The surface our nanobody covered was a patch of helices, with a bit of strand and some loops alongside, on the disulfide bond formation protein DsbA from Massilia. Every structure and binding effect here, however plausible, was a prediction and not a measurement.

The target: MPAIVSIHQDDHMIGSRDATIVLIEYGDYQCPYCRRAHAAVKHLQRRLGKQLLFAYRHFPLTNMHPYAEMAAEAAEAAGVQGRFWDMHDALFALQPQFGPHLVADLADRMEIDHDQLLDDLKRRRFQPVVERMAAEGTHLGAARTPTFFINGERHTGDSDEASLATAIMRFVA

The starting nanobody: QVQLQESGGGLVQAGGSLRLSCAASGNLSSLPLIGWYRQAPGKEREFVAAIFRDGDAVYADSVKGRFTISRDNAKNTVYLQMNSLKPEDTAVYYCASLDLRYWGQGTQVTVSS

A model of the two together, with the target as the first chain:
């Protein structure tokens, strides 16, 4: 049986664990392709409902995107306060305007402790988690962002909704 | 449990048109994404087109602009309108959903030159 990329218990997930389709993204909050893919994934989540389980993993392109790692750490920091997906969505919505002050403002709007979030960022509390996810992505064949895995197989096509839906339907074989 | 049945195949001359039907035995609206596939002799089954519950559709590159997938919820049926048919479109055509456990017999489309 071939090895497949699978969901871990620590993954940030949304959807049903009984879903027929498991979609895993390695992404970067400063990547314009990831912002477009975020819209495509939101659309697929609405359309596929219980048929889709989605997980997001960090793959910041630190050489190209100076705030991508901080944004990933901010999403993790919001996550321990129960707001991972809210911060995730907000970071993509505000992508061109990143900076530490913007992230603190987002924390306030989400009713999470922004002093704790800023302290987590200053201490680099979640840098090891983000680094491990990026290293895992490289090992599994992610070379760019976004990289998607569908039912454990790396998606090699475009990341727009039509391309993802086409790839999903090929698993009906 | 919804079952799907294909029909509408036949013999047609190149450049011609044909409409395939995929009739659902149960509530079509319970299936969020339904697709058409085809298999030519000696080849692997390939994706052709799919339609979401809301009517939006996706197509394989080889059929874009020539084929149109649609749905009629009142008749509990999904259609594949095939225009500008080519001999390369000759295949057995199947419809399926994401939770398919088996393939039906399909419907034969033969495009003569």
């Amino acid at each position: 049986m071939p090895a497949i990329v699978s969901i871990h218990q620590d993954d940030h997930m949304i959807g049903s664990r009984d879903a027929t389709i498991v979609l895993i993204e390695y992404g970067d909050y400063q990547c314009p392709y990831c912002r477009r893919a975020h819209a495509a994934v939101k659309h697929l989540q609405r359309r596929l409902g219980k048929q889709l389980l989605f997980a997001y993993r960090h793959f910041p392109l630190t050489n190209m995107h100076p705030y991508a790692e901080m944004a990933a750490e901010a999403a993790e920091a919001a996550g321990v306060q129960g707001r991972f997906w809210d911060m995730h969505d907000a970071l993509f919505a505000l992508q061109p305007q990143f900076g530490p002050h913007l992230v603190a403002d987002l924390a306030d709007r989400m009713e999470i402790d922004h002093d704790q979030l800023l302290d987590d960022l200053k201490r680099r509390r979640f840098q090891p988690v983000v680094e491990r996810m990026a290293a895992e992505g490289t090992h599994l064949g992610a070379a760019r962002t976004p990289t998607f895995f569908i039912n454990g197989e790396r998606h090699t096509g475009d990341s727009d909704e039509a391309s993802l839906a086409t790839a999903i339907m090929r698993f009906v074989a | 449990q919804v079952q799907l049945q294909e029909s509408g195949g036949g013999l047609v001359q190149a450049g011609g048109s044909l409409r395939l039907s995929c009739a659902a035995s149960g509530n079509l609206s319970s299936l969020p994404l339904i697709g058409w596939y085809r298999q030519a002799p000696g080849k692997e089954r390939e994706f052709v087109a799919a339609i979401f519950r809301d009517g939006d559709a996706v197509y394989a590159d080889s059929v874009k602009g020539r084929f149109t997938i649609s749905r009629d919820n009142a008749k509990n049926t999904v259609y594949l309108q095939m225009n500008s048919l080519k001999p390369e479109d000759t295949a057995v055509y199947y419809c399926a959903s994401l939770d398919l456990r088996y393939w039906g017999q399909g419907t034969q489309v033969t495009v003569s030159s």

Numbering ran sequentially along each chain, with no antibody scheme. At the start, binder L33, Y37, F47, A50 and L98 gathered around target M169, while binder F52, D54 and D56 in CDR2 met target R47. Every mutation was made in the binder, on the best design so far, which I'll call the baseline.

We began with D56->W. The aspartate lay against target R47 and formed a salt bridge with it. In this model, the mutation appeared to leave the binder far worse at binding the target. No reliable bound arrangement emerged, so blaming the lost charge pair would only be a guess.

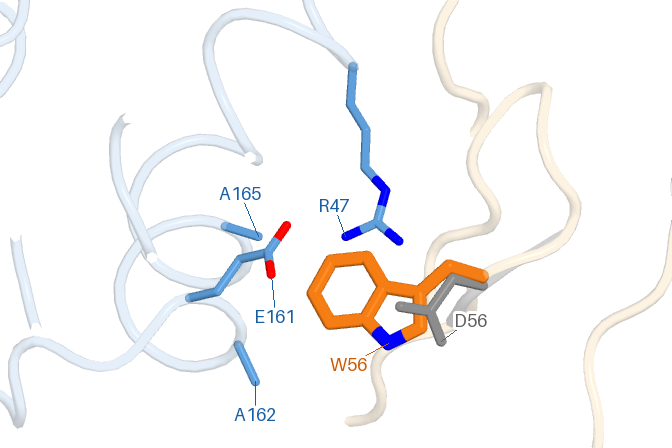
D56->W beside target R47, E161, A162 and A165, with the old side chain gray, the new one orange and target residues blue. The close-ups each come from a single predicted structure, whose polar contacts are dashed; the text counts only contacts that most of the models share.

Next came L33->M + D56->W, replacing both that aspartate and a CDR1 leucine that touched target L48 and M169. The predicted call was far worse. Again the binder could not be placed with confidence, so methionine had not rescued the tryptophan.

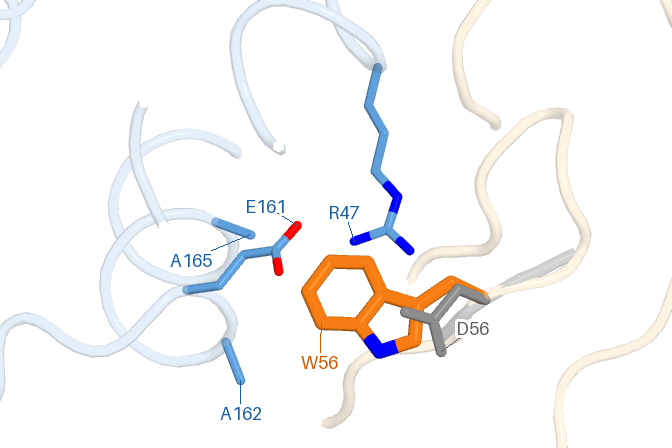
D56->W in the double variant, with target R47, E161, A162 and A165.

Then L33->M was tried alone, changing only the leucine against target L48 and M169. Computed binding weakened relative to the baseline. Methionine kept target M169 but lost L48, and binder F52, V58 and L98 lost target L44, A162 and I168, respectively. In this background, the swap seemed to loosen packing well beyond its own site.

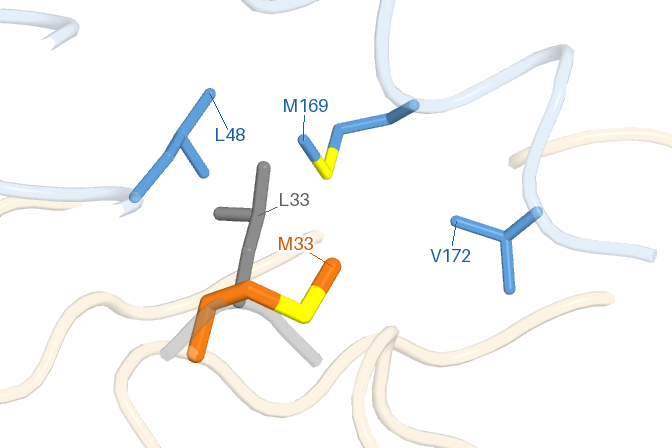
L33->M with target L48, M169 and V172.

P32->S replaced a CDR1 proline that only grazed target R47, L48 and Q51. The predicted outcome was no real change in binding. Serine brushed target R47 and L48, consistent with a peripheral position, and the starting design remained the baseline.

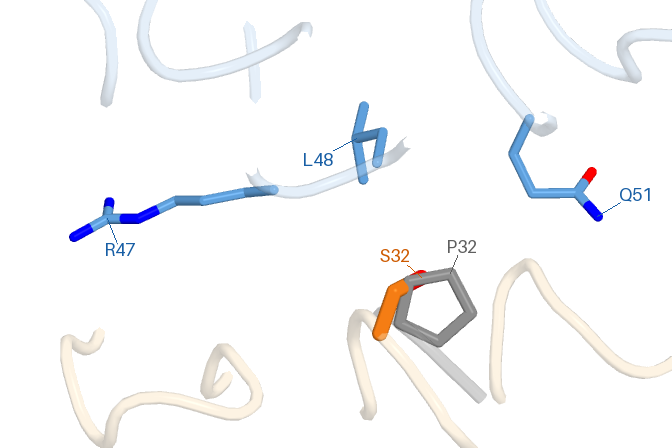
P32->S with target R47, L48 and Q51.

P32->S + D56->W changed both that proline and the aspartate paired with target R47. In the model, this left the binder better at binding, and it became the baseline. Tryptophan spread across target R47, E161, A162 and A165, while serine skimmed R47. Binder L33 lost target L48, and binder F52 lost target L44 and A165. Neither mutation had helped alone. Perhaps removing the rigid proline let the binder settle so that the broad ring could lie against the helices.

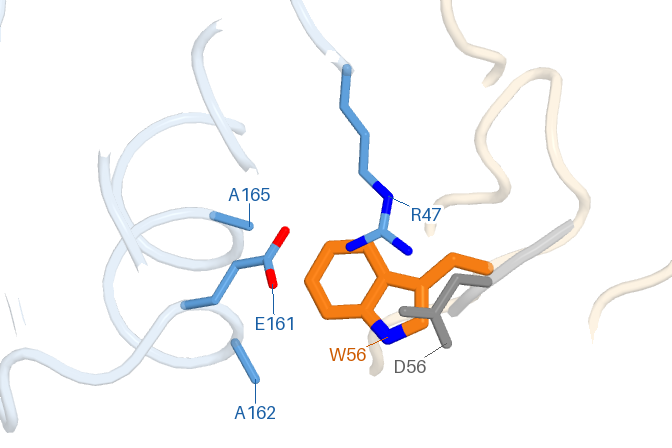
D56->W in the variant with serine 32, beside target R47, E161, A162 and A165.

In CDR3 came S97->T + L98->S. The serine had scarcely reached target V172, whereas the leucine nestled against target I21, Q51 and V172. The computed call was far worse, with no dependable complex. Trading a hydrophobic side chain for a small polar one at 98 was a plausible cause, though the mutations were not separated.

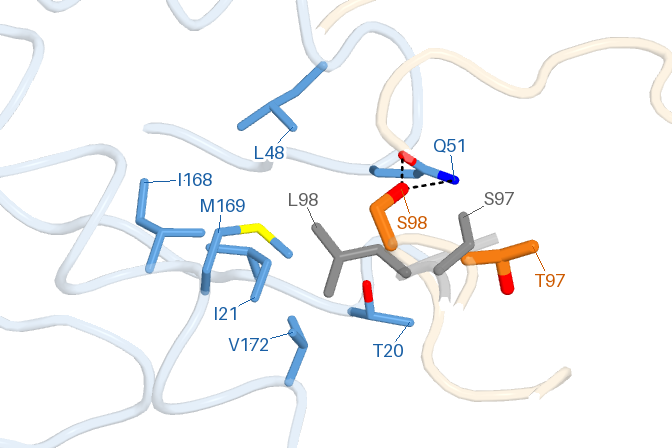
S97->T + L98->S with target residues including I21, Q51, M169 and V172.

W56->Y exchanged the tryptophan spanning target R47, E161, A162 and A165 for another aromatic. Predicted binding was weaker than the baseline's. Tyrosine held target R47 and E161 but missed both alanines, although binder F52 regained target A165. Alanines leave a helix face fairly flat, and the larger ring probably covered it better.

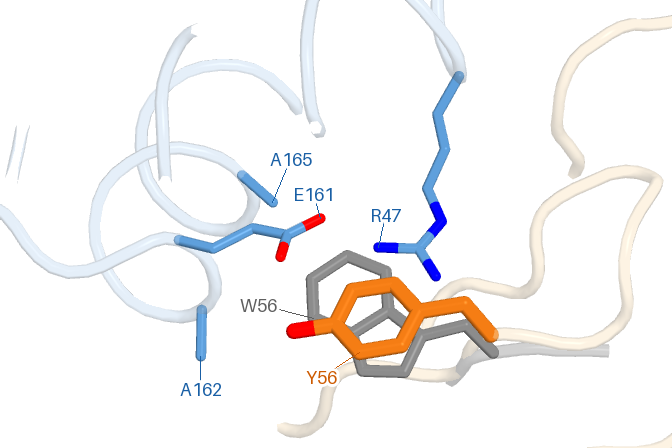
W56->Y with target R47, E161, A162 and A165.

R101->L replaced a CDR3 arginine that hydrogen-bonded to target T20. The modelled outcome was a loss of binding. Leucine found no lasting contact, and binder V58 came away from target A162. The missing hydrogen bond, which a leucine side chain cannot make, likely contributed.

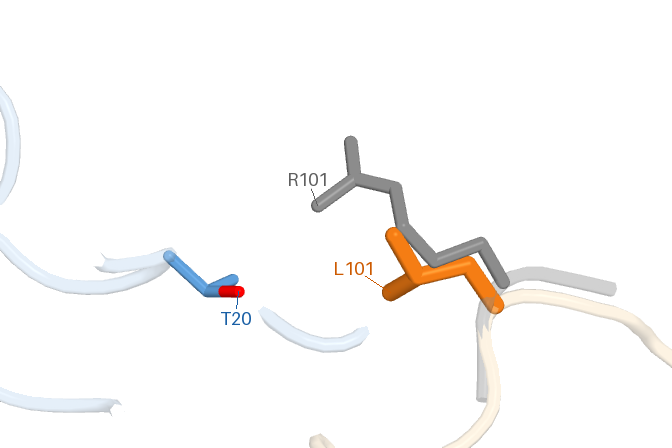
R101->L with target T20.

I34->V + L100->I altered residues in CDR1 and CDR3, neither in consistent contact with the target. In this model, the pair appeared to make a better binder, and both were carried forward. The new residues made no regular contact either, so the contacts did not explain the gain.

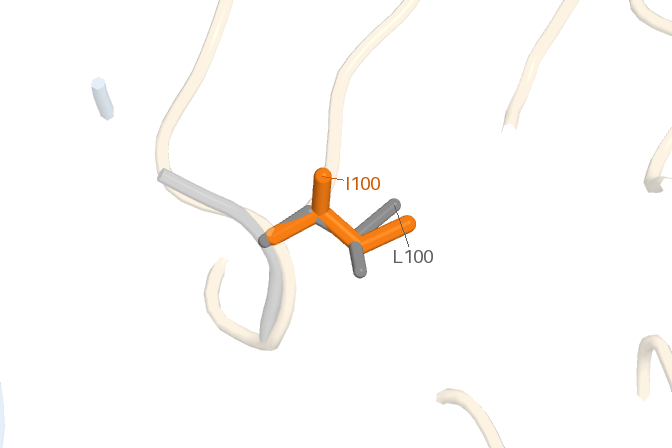
L100->I, with no target residue near enough to be drawn.

L98->I reshaped the leucine that now rested on target T20, I21, Q51 and V172. The predicted call was better, giving a new baseline. Isoleucine touched the same residues. It is equally large but branches nearer the backbone, so it may have fitted more snugly or steadied CDR3.

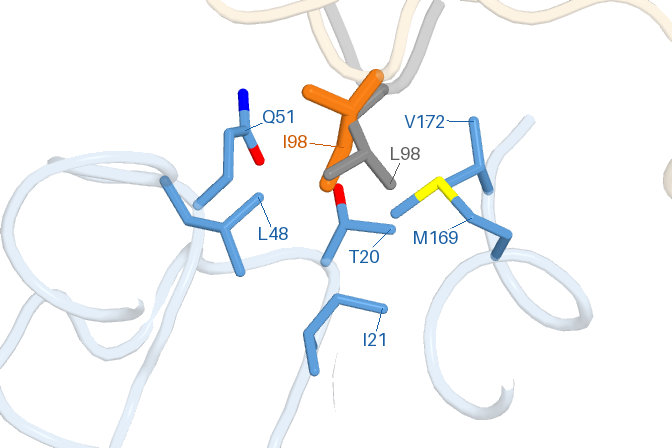
L98->I with target residues including T20, I21, Q51 and V172.

F52->N + W56->F changed two CDR2 aromatics. Both leaned on target R47, and the tryptophan also covered target E161, A162 and A165. Computed binding was greatly weakened against the baseline, and no trustworthy placement was found. Removing one ring while shrinking the other may have stripped too much packing from around the arginine.

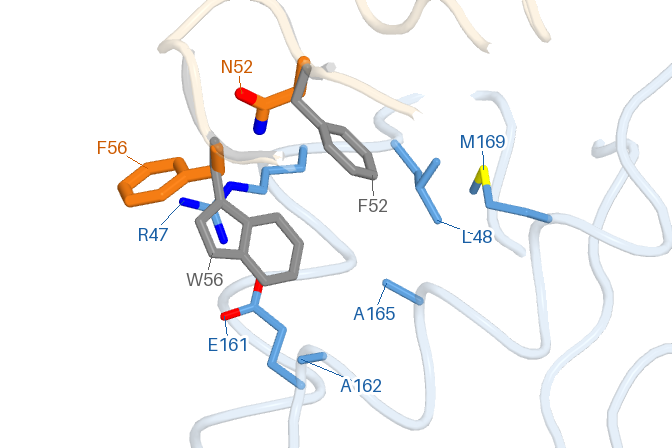
F52->N + W56->F laid onto the earlier design's pose, with target residues including R47, E161, A162 and A165.

L33->Y put an aromatic where leucine now touched only target M169. The predicted outcome was a loss of binding. Tyrosine kept target M169 and added L48, so reaching more residues was not enough. Its stiff ring or polar hydroxyl may have suited this hydrophobic spot poorly.

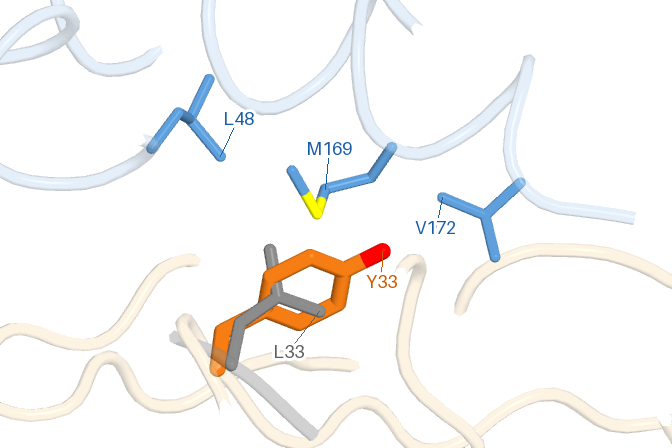
L33->Y with target L48, M169 and V172.

L33->M was then tried on the current baseline, again replacing the leucine on target M169. In the model, it left the binder better at binding, and it was kept. Methionine also touched only target M169, so the contacts offered no clear reason. The same mutation had hurt the starting design, but leucine had since lost target L48, and perhaps a flexible methionine now had less to give up.

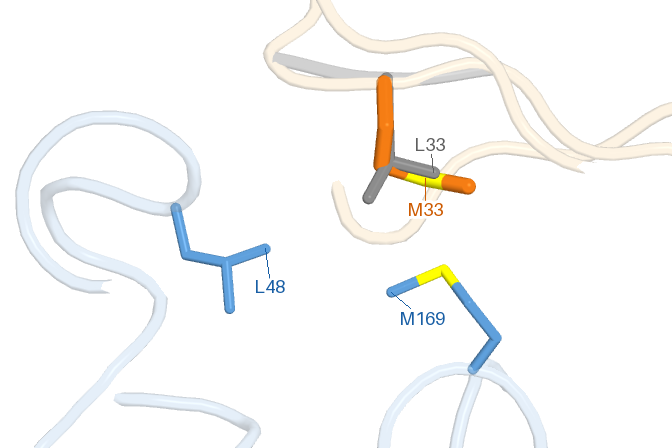
L33->M with target L48 and M169.

S32->R + F52->L replaced a serine that grazed target R47 and a phenylalanine seated against target R47, L48 and M169. The computed call was far worse. Arginine hydrogen-bonded to the backbone of target L48 and touched L48 and Q51, but leucine retained only target R47, and binder V58 lost target A162. The new contacts probably could not make up for the lost packing, though either mutation could have been responsible.

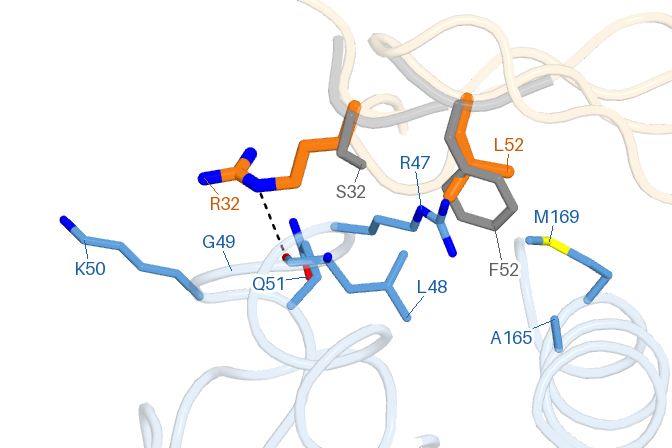
S32->R + F52->L with target residues including R47, L48, Q51 and M169.

A50->K + D99->G changed an alanine against target M169 and an aspartate hydrogen-bonded to target Q51. Predicted binding fell far below the baseline, with no credible bound structure to inspect. Lysine may have forced bulk and charge against the methionine, while glycine may have cost the hydrogen bond and slackened CDR3.

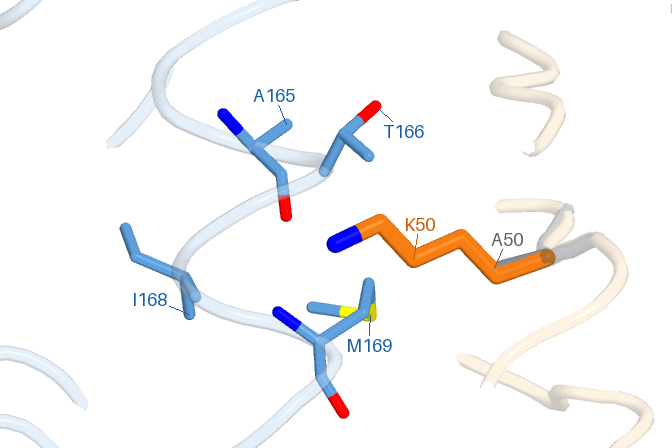
A50->K laid onto the earlier design's pose, with target A165, T166, I168 and M169.

F52->M + D54->Q replaced the ring on target R47, L48 and M169, along with the aspartate salt-bridged to R47. The modelled outcome was a large loss of binding. Methionine kept target R47 and M169 but not L48, and neutral glutamine hardly reached R47. Binder S32 picked up packing and a hydrogen bond to the backbone at target L48, apparently too little to offset losing the ring and charge pair together.

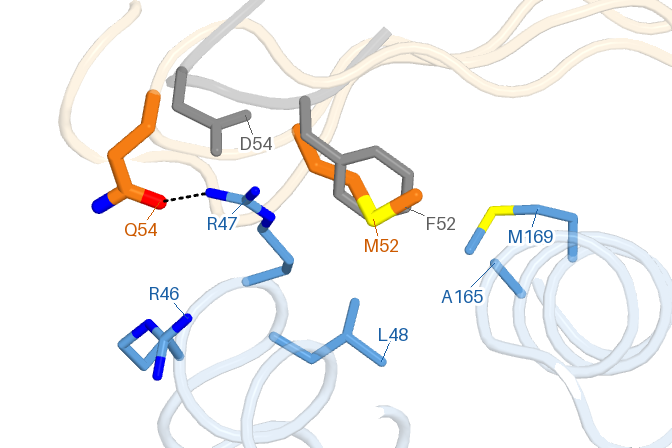
F52->M + D54->Q with target residues including R47, L48 and M169.

A50->F + V58->Y enlarged two residues that touched target M169 and A162, respectively. In this model, the variant appeared far worse at binding. Phenylalanine reached target A165 and M169, and tyrosine kept target A162 while hydrogen-bonding to R47 and E161. However, binder F47 lost target M169, and binder W56 lost target E161 and A162. The added bulk seemed to displace neighbors that were already well placed.

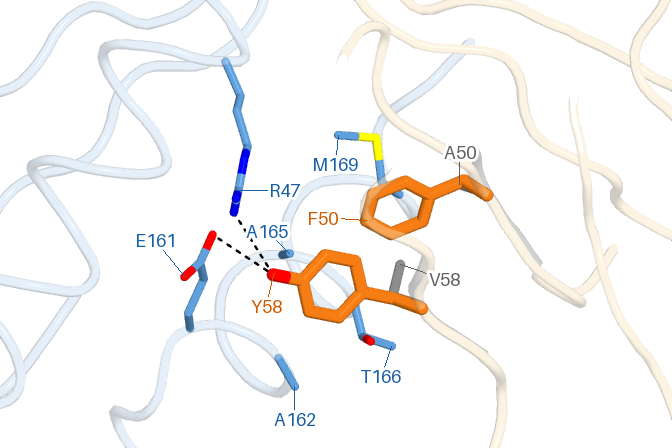
A50->F + V58->Y with target R47, E161, A162, A165, T166 and M169.

The best design overall therefore carried P32->S + L33->M + I34->V + D56->W + L98->I + L100->I. It was predicted to bind far better than the start, with a confidently modelled interface.

Its sequence: QVQLQESGGGLVQAGGSLRLSCAASGNLSSLSMVGWYRQAPGKEREFVAAIFRDGWAVYADSVKGRFTISRDNAKNTVYLQMNSLKPEDTAVYYCASIDIRYWGQGTQVTVSS

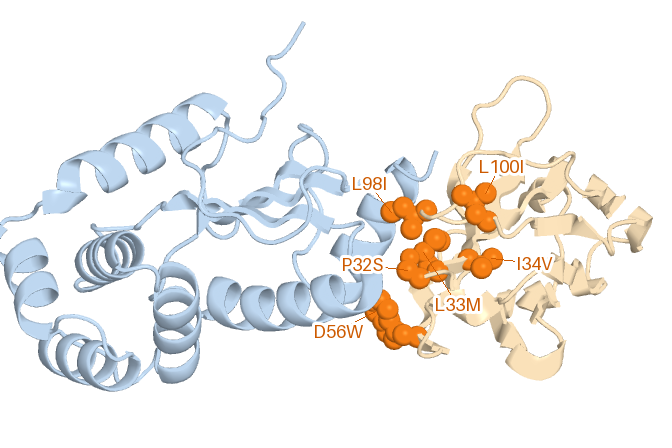
The whole final complex, with the target pale blue, the binder pale orange and the side chains that differ from the start as orange spheres.

So what did this target want? Around target M169, the predictions favored a close hydrophobic fit from binder M33, F47, F52 and a small A50, with framework Y37 and W103 hydrogen-bonding to the target backbone at M169 and A173. Around target R47, they favored an aromatic at binder 52, an acid at 54 and tryptophan at 56, which helped only once serine had replaced proline 32. Against target I21 and V172, they favored a branched hydrophobic residue at binder 98, isoleucine over leucine. Nearby, binder D99 hydrogen-bonded to target Q51, and binder R101 seemed worth keeping, although its bond to target T20 was not among the final contacts.

The predictions argued against tyrosine at 33 or 56, and against variants that enlarged 50, removed the ring at 52 or made 98 small and polar, though those three changes were only seen alongside other mutations. Above all, they favored preserving existing packing over simply adding contacts, and retesting a rejected mutation once its neighbors had changed.